Side-chain changes in a minibinder against a Streptomyces DUF6415 protein

The target is a DUF6415 family natural product biosynthesis protein from Streptomyces noursei.

Target sequence: MAPLNFSGPDKVEIVVALAAVVGWEQQTAPDPETARAAVTLLDAHGRQAASDLRALSHQIPTESHLAVSLKATLGEASRRLGLPLPSDEQAVSRAQGLARLVEALHRATDTAQGELDRAAGRTTTTKGPQ

Starting binder sequence: MNLIEKAEKAVKDGNPKKIAKYLYILLKIMYDYVEKYSGNKLKLKLIRMMMEHPSPKKAKKYLEIILYGLKNQ

This is the structural model for those sequences.
Amino acid sequence: MAPLNFSGPDKVEIVVALAAVVGWEQQTAPDPETARAAVTLLDAHGRQAASDLRALSHQIPTESHLAVSLKATLGEASRRLGLPLPSDEQAVSRAQGLARLVEALHRATDTAQGELDRAAGRTTTTKGPQ
Amino acid sequence: MNLIEKAEKAVKDGNPKKIAKYLYILLKIMYDYVEKYSGNKLKLKLIRMMMEHPSPKKAKKYLEIILYGLKNQ
Repeated sequence: MAPLNFSGPDKVEIVVALAAVVGWEQQTAPDPETARAAVTLLDAHGRQAASDLRALSHQIPTESHLAVSLKATLGEASRRLGLPLPSDEQAVSRAQGLARLVEALHRATDTAQGELDRAAGRTTTTKGPQ
Repeated sequence: MNLIEKAEKAVKDGNPKKIAKYLYILLKIMYDYVEKYSGNKLKLKLIRMMMEHPSPKKAKKYLEIILYGLKNQ
């Protein structure tokens, strides 16, 4: 195994795509074929991340502020994922929007998991040494 | 300090030379990993694009995203 313990090629690959796409600018943007390939990759990952978050959200009390926030994030994901591939002129913009969405889904997942860990007493935010 | 800890410190300190240094080292490691275990041409191209002399602001952003992703495996 490599010295850095990657959880598998998919984890490294999504991290790469997020970083690269966020950094694209007009004068450094890739060709449209590359941008559309990034859209396909980010859309597929986003749909999986949204599915995972939705499953996790079922464990969060429905009246909580977190549950409201998760529902809003998942609603945004529903509107922005699974759309037809963009035109050449829209490909970079779409890829960047999807990268931001994927980042939001990851942050929401971390927040939801942290809340479940806290509720179960497994979090470092509880007082006392472990 | 290990490589990840050094990179995190560079980002926290805002040191552009260290950010560029550790970003390049991490990107090279990720490139070699993707090449060996995946070979996916899109991902290899994306890594090469990030290595093409990013501005200090862009390099910091790349490194922040990479560090977040590697820590939350």

All structures and all shifts in binding described here are computed predictions, and none has been checked by experiment.

1. The first design makes the change M49→L in helix 3 of the binder, where methionine rests against target P30. Predicted affinity decreases, so the starting sequence remains the incumbent, the design against which the next is judged. Leucine only grazes P30, although binder I66 gains contact with target A19. The shorter, branched side chain probably cannot reach this target loop as well as methionine does.

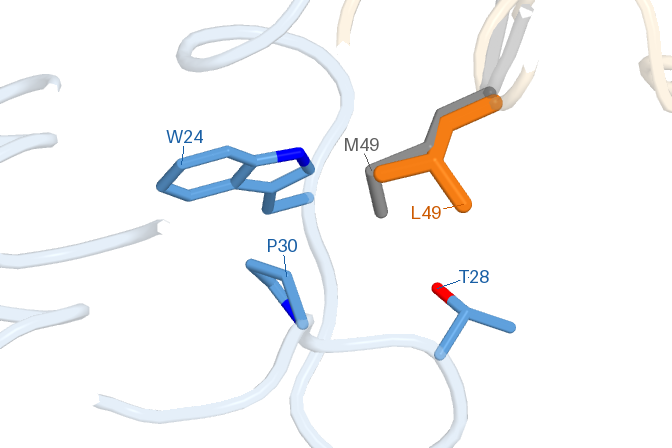
M49→L beside target W24, T28 and P30, with the old side chain in gray, the new one in orange and target residues in blue. Only one of the repeated predictions is pictured each time, with dashes for its possible hydrogen bonds; the discussion ignores those that don't recur across predictions.

2. In binder helix 2, M30→G replaces a methionine that lies across target V12, V15 and V16. This design underperforms in silico and is set aside. Glycine makes no lasting contact with the target. The likely cost is the loss of nonpolar cover for the valines, though glycine may also loosen the binder's helix.

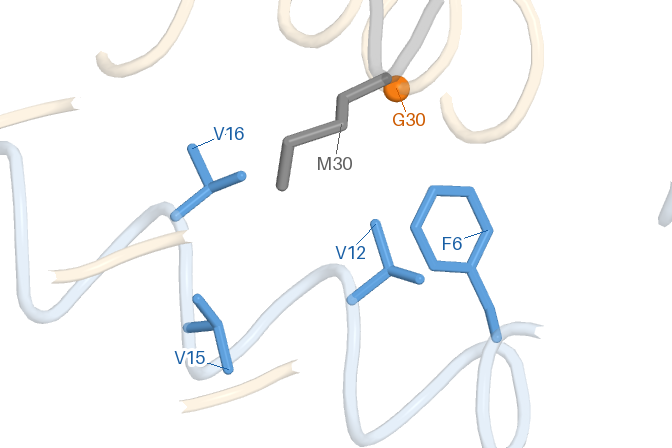
M30→G with target F6, V12, V15 and V16.

3. The change I66→Q falls in binder helix 4, where isoleucine touches target V15. Computed binding goes down, and isoleucine stays. Glutamine still meets V15, and binder N72 now touches target D110, so the contacts alone do not explain the result. A polar amide may simply be a poorer neighbor for valine than a hydrocarbon is.

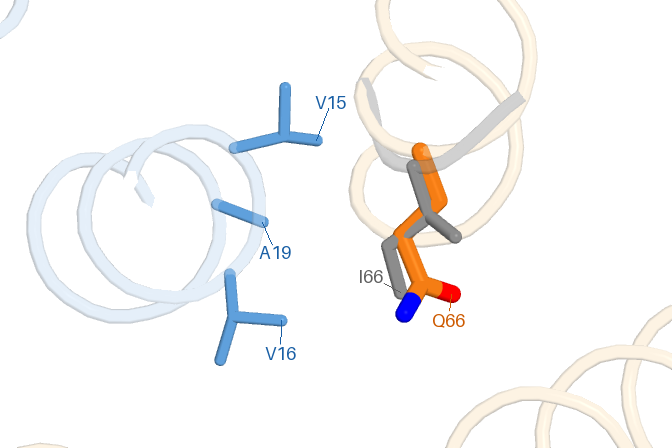
I66→Q near target V15, V16 and A19.

4. Further along helix 4, Y68→E exchanges a tyrosine that hydrogen-bonds to target D110. Predicted affinity is about the same, and the incumbent stands. Glutamate finds no steady partner on the target. The lost bond apparently contributes little, as often happens when water can satisfy the same polar groups.

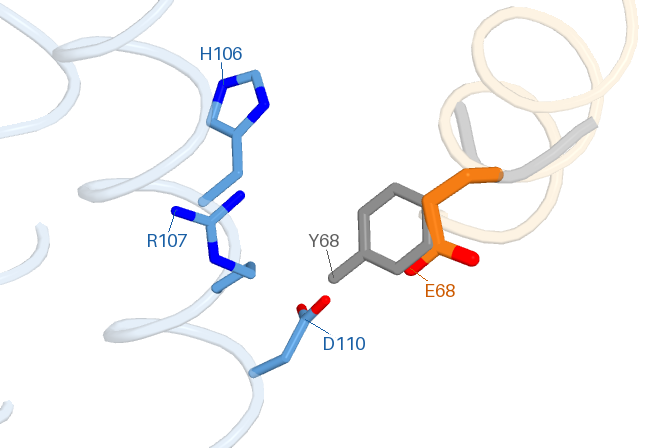
Y68→E alongside target H106, R107 and D110.

5. At the binder's C terminus, Q73→N alters a glutamine that touches target F6 and S7 and hydrogen-bonds to the S7 backbone. By the model, this design is about as likely to bind as the incumbent, and it is not kept. Asparagine lies against target K11 instead. A chain end may be mobile enough to trade partners at little cost.

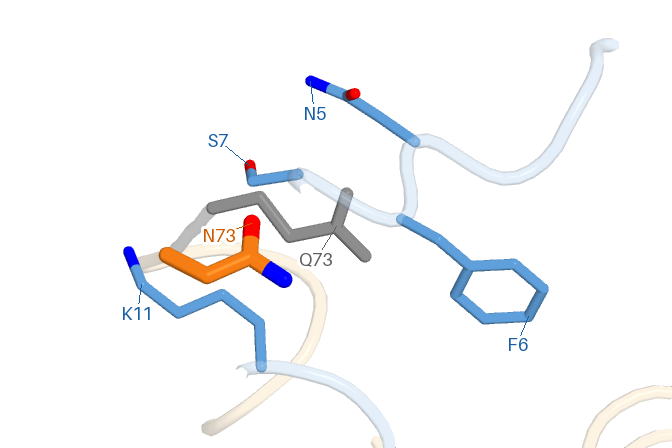
Q73→N with target N5, F6, S7 and K11.

6. The change L42→I swaps isomers in binder helix 3, where leucine contacts target A37. Computed binding holds level, so leucine is retained. Isoleucine makes the same contact, and binder I66 picks up target A19. This site seems indifferent to where the side chain branches.

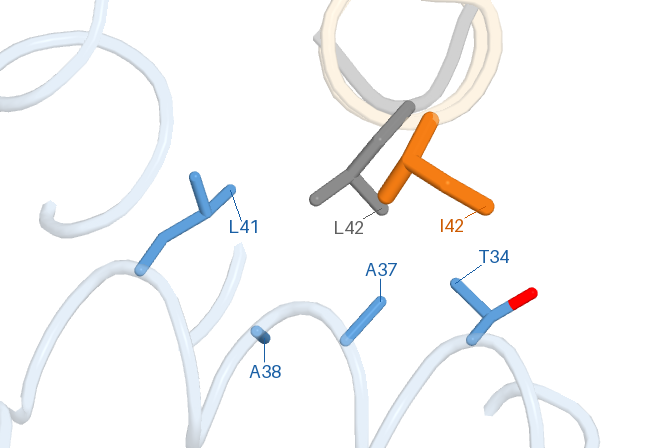
L42→I beside target T34, A37, A38 and L41.

7. In binder helix 2, Y37→F removes the hydroxyl from a tyrosine that only brushes target P9. The design ties in silico, leaving the incumbent in place. Phenylalanine has no persistent target contact, while binder I66 again reaches target A19. The ring is probably too peripheral for its hydroxyl to matter.

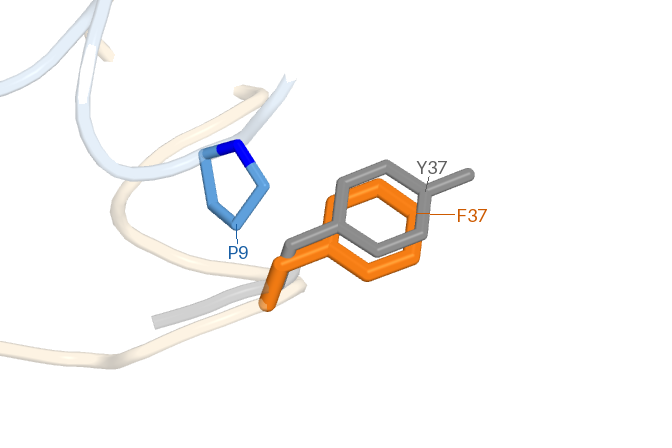
Y37→F and target P9.

8. The next change, L46→V, is in binder helix 3, where leucine sits among target V16, A17, A20 and W24. Predicted affinity decreases sharply, and the change is dropped. The model cannot place this binder on the target with confidence, so no new contacts can be described. Valine is shorter and less suited to a helix than leucine, and it may leave an important space unfilled.

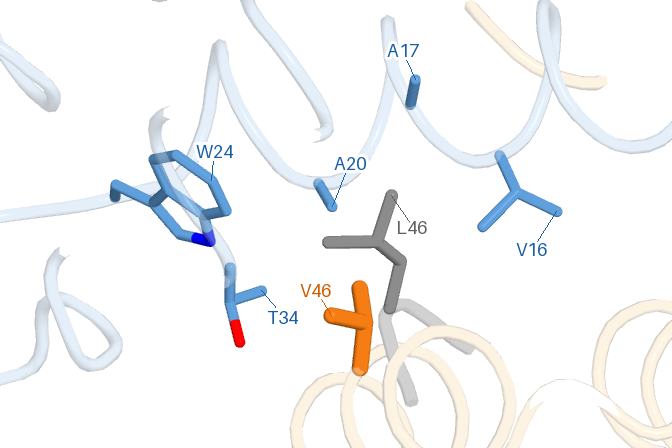
L46→V with target V16, A17, A20, W24 and T34.

9. In binder helix 2, I29→Q replaces an isoleucine that touches L4 in the target's N-terminal loop. This design outperforms the incumbent in silico and takes its place. Glutamine lies against target P3 and F6 and hydrogen-bonds to the L4 backbone. Binder L26, Y33 and I66 also gain contacts with target L4, G8 and A19, respectively. Loops often leave backbone groups unpaired, and an amide can plausibly anchor one in a way that isoleucine cannot.

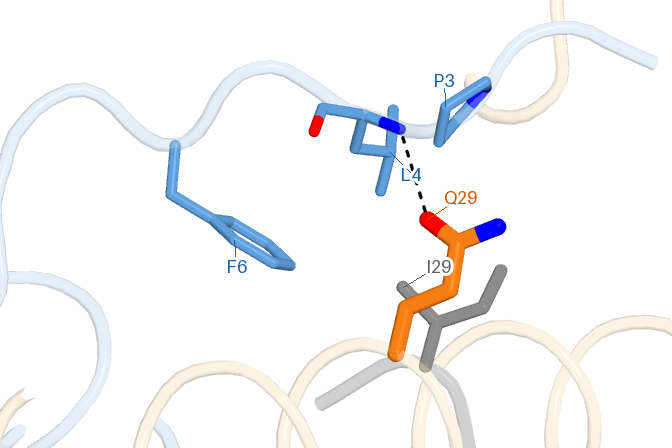
I29→Q near target P3, L4 and F6.

10. With Q29 carried forward, Y62→Q changes a tyrosine in binder helix 4 that rests on target A19. Computed binding goes up by a large margin, making this the incumbent. Glutamine touches target A19 and G23 and hydrogen-bonds to the A19 backbone. Nearby, binder S55 gains a hydrogen bond to target E25, binder K58 a side-by-side contact with target G23, and binder K61 a salt bridge to target E103. Binder Q29 loses touch with target P3 and F6, as does binder L46 with target V16. The slimmer side chain probably lets helix 4 settle against the target while adding a bond of its own.

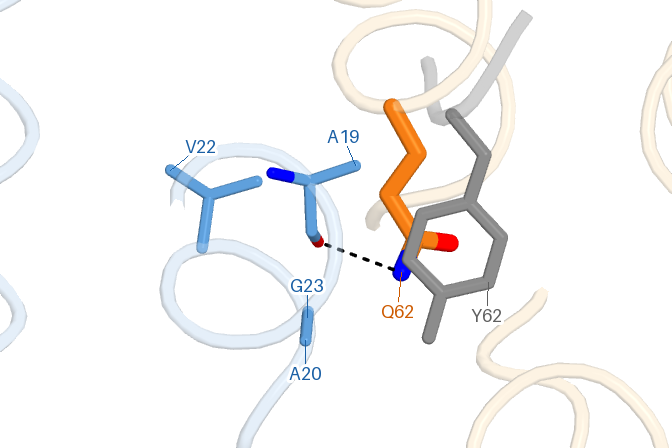
Y62→Q beside target A19, A20, V22 and G23.

11. On the binder carrying Q29 and Q62, K45→N replaces a helix 3 lysine that forms a salt bridge with target D31 and both touches and hydrogen-bonds to target T34. Predicted affinity scarcely moves, and lysine stays. Asparagine makes only glancing contact with T34. The lysine's polar bonds may do little more than repay the cost of displacing water.

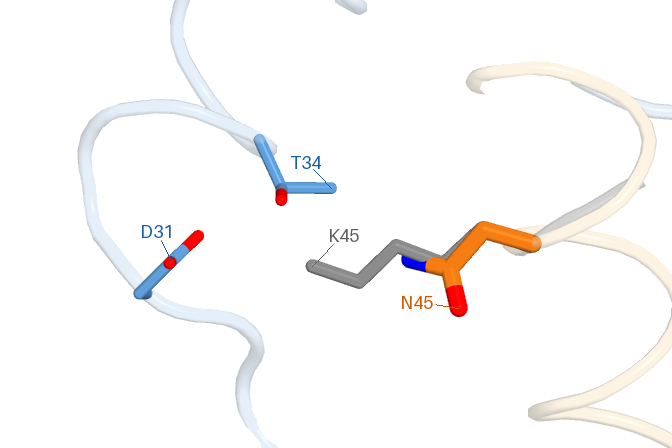
K45→N with target D31 and T34.

12. The change K58→F comes early in binder helix 4, where lysine lies against target G23. The model finds this design neither more nor less likely to bind, and the incumbent is unchanged. Phenylalanine contacts target G23 and E25, and binder L46 regains target V16. Meanwhile, binder Y33 and K43 lose target P9 and L41, respectively, and binder S38 loses its hydrogen bond to target E13. These gains and losses may cancel.

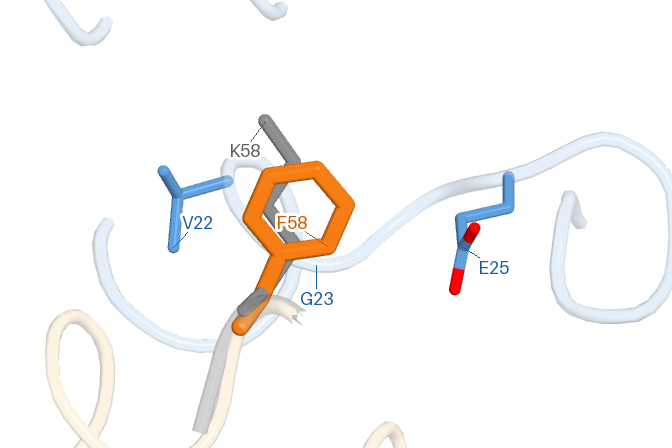
K58→F near target V22, G23 and E25.

13. In binder helix 3, M50→V shortens a side chain that covers target A19 and A20. Computed binding is essentially unchanged, and methionine is kept. Valine holds on to A20 alone, while binder H53 meets target T28. Either that contact compensates, or the full reach of methionine is unnecessary here.

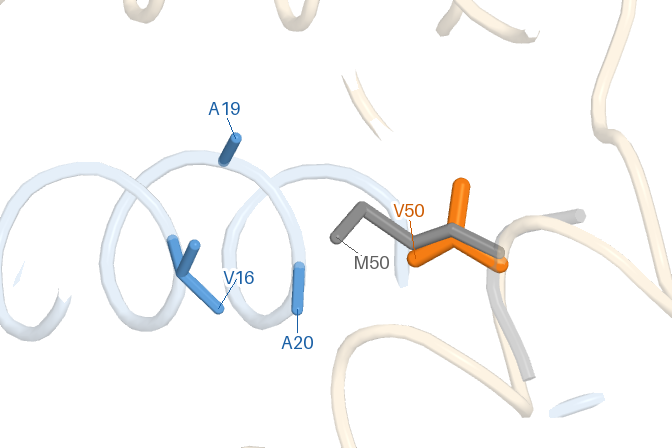
M50→V alongside target V16, A19 and A20.

14. The change L46→F returns to binder position 46, where the incumbent's leucine touches target A17 and A20. The design performs on a par with the incumbent in silico and is not adopted. Phenylalanine keeps those contacts and extends to target V16, W24 and A38. Taken with the valine result, this suggests that the site needs about the reach of leucine, and accepts extra bulk without rewarding it.

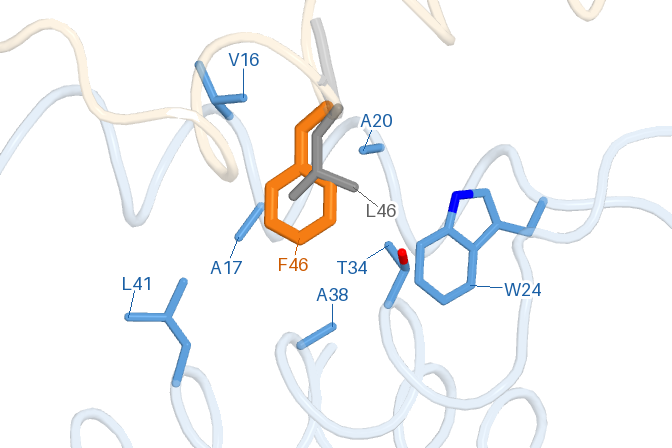
L46→F among target V16, A17, A20, W24, T34, A38 and L41.

15. One position along, I47→V trims a binder isoleucine in contact with target V16. Predicted affinity stays much the same, so isoleucine remains. Valine also reaches V16, which suggests that the extra carbon is dispensable.

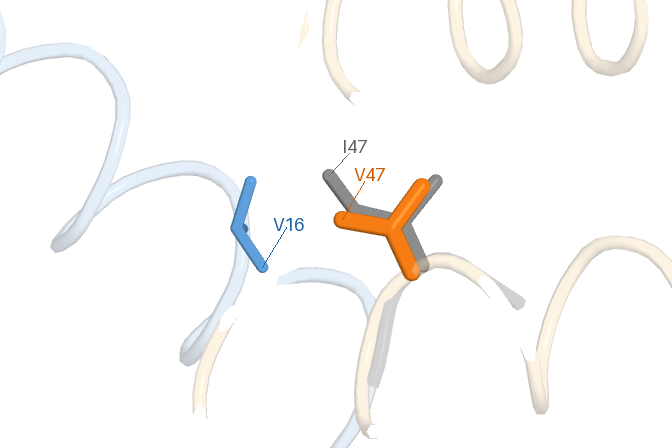
I47→V and target V16.

16. Also in binder helix 3, K43→V replaces a lysine that touches target E13 and L41 and forms a salt bridge with E13. By the model, this design is more likely to bind, and it becomes the incumbent. Valine sits against target E13 and V16. Binder V34, N40 and L42 gain contacts with target V12, E13 and L41, respectively, while binder M30 loses target V15 and binder Q62 loses target G23. A compact nonpolar side chain probably lets its neighbors approach the target, and that fit seems to outweigh the salt bridge.

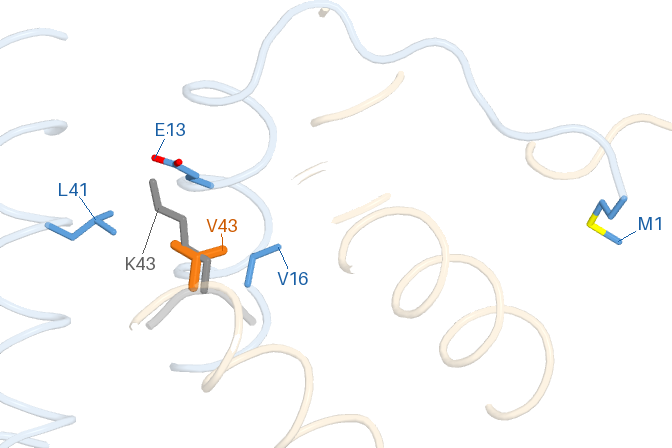
K43→V with target M1, E13, V16 and L41.

The best design overall is I29→Q/K43→V/Y62→Q. It far outperforms the starting binder in silico, and its interface is predicted with confidence.

Final binder sequence: MNLIEKAEKAVKDGNPKKIAKYLYILLKQMYDYVEKYSGNKLVLKLIRMMMEHPSPKKAKKQLEIILYGLKNQ

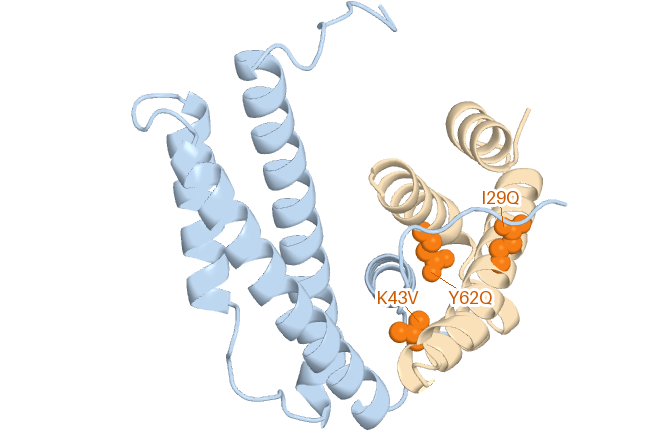
The final complex, with the target in pale blue, the binder in pale orange and the side chains changed by I29→Q/K43→V/Y62→Q as orange spheres.

The predictions favor a binder that covers the small nonpolar residues of the target helix, from V12 to A20, with hydrophobic side chains of suitable length. On the binder, that means methionine at 30, isoleucine at 66, leucine or phenylalanine at 46, and a compact valine in place of lysine at 43. Methionine at 49 extends this cover to target P30. The predictions also favor glutamine where it can bond to the target backbone: at binder 29, facing target L4, and above all at binder 62, facing target A19.

The changes to avoid, by the model, are valine at binder 46 most of all, along with glycine at 30, leucine at 49 and glutamine at 66, where the amide finds no hydrogen bond to the target. Binder positions 37, 42, 45, 47, 50, 58, 68 and 73 each tolerate the one substitution tried. Across these designs, predicted affinity appears to depend more on close nonpolar fit and well-placed bonds to the target backbone than on pairing with the target's acidic E13, D31 or D110.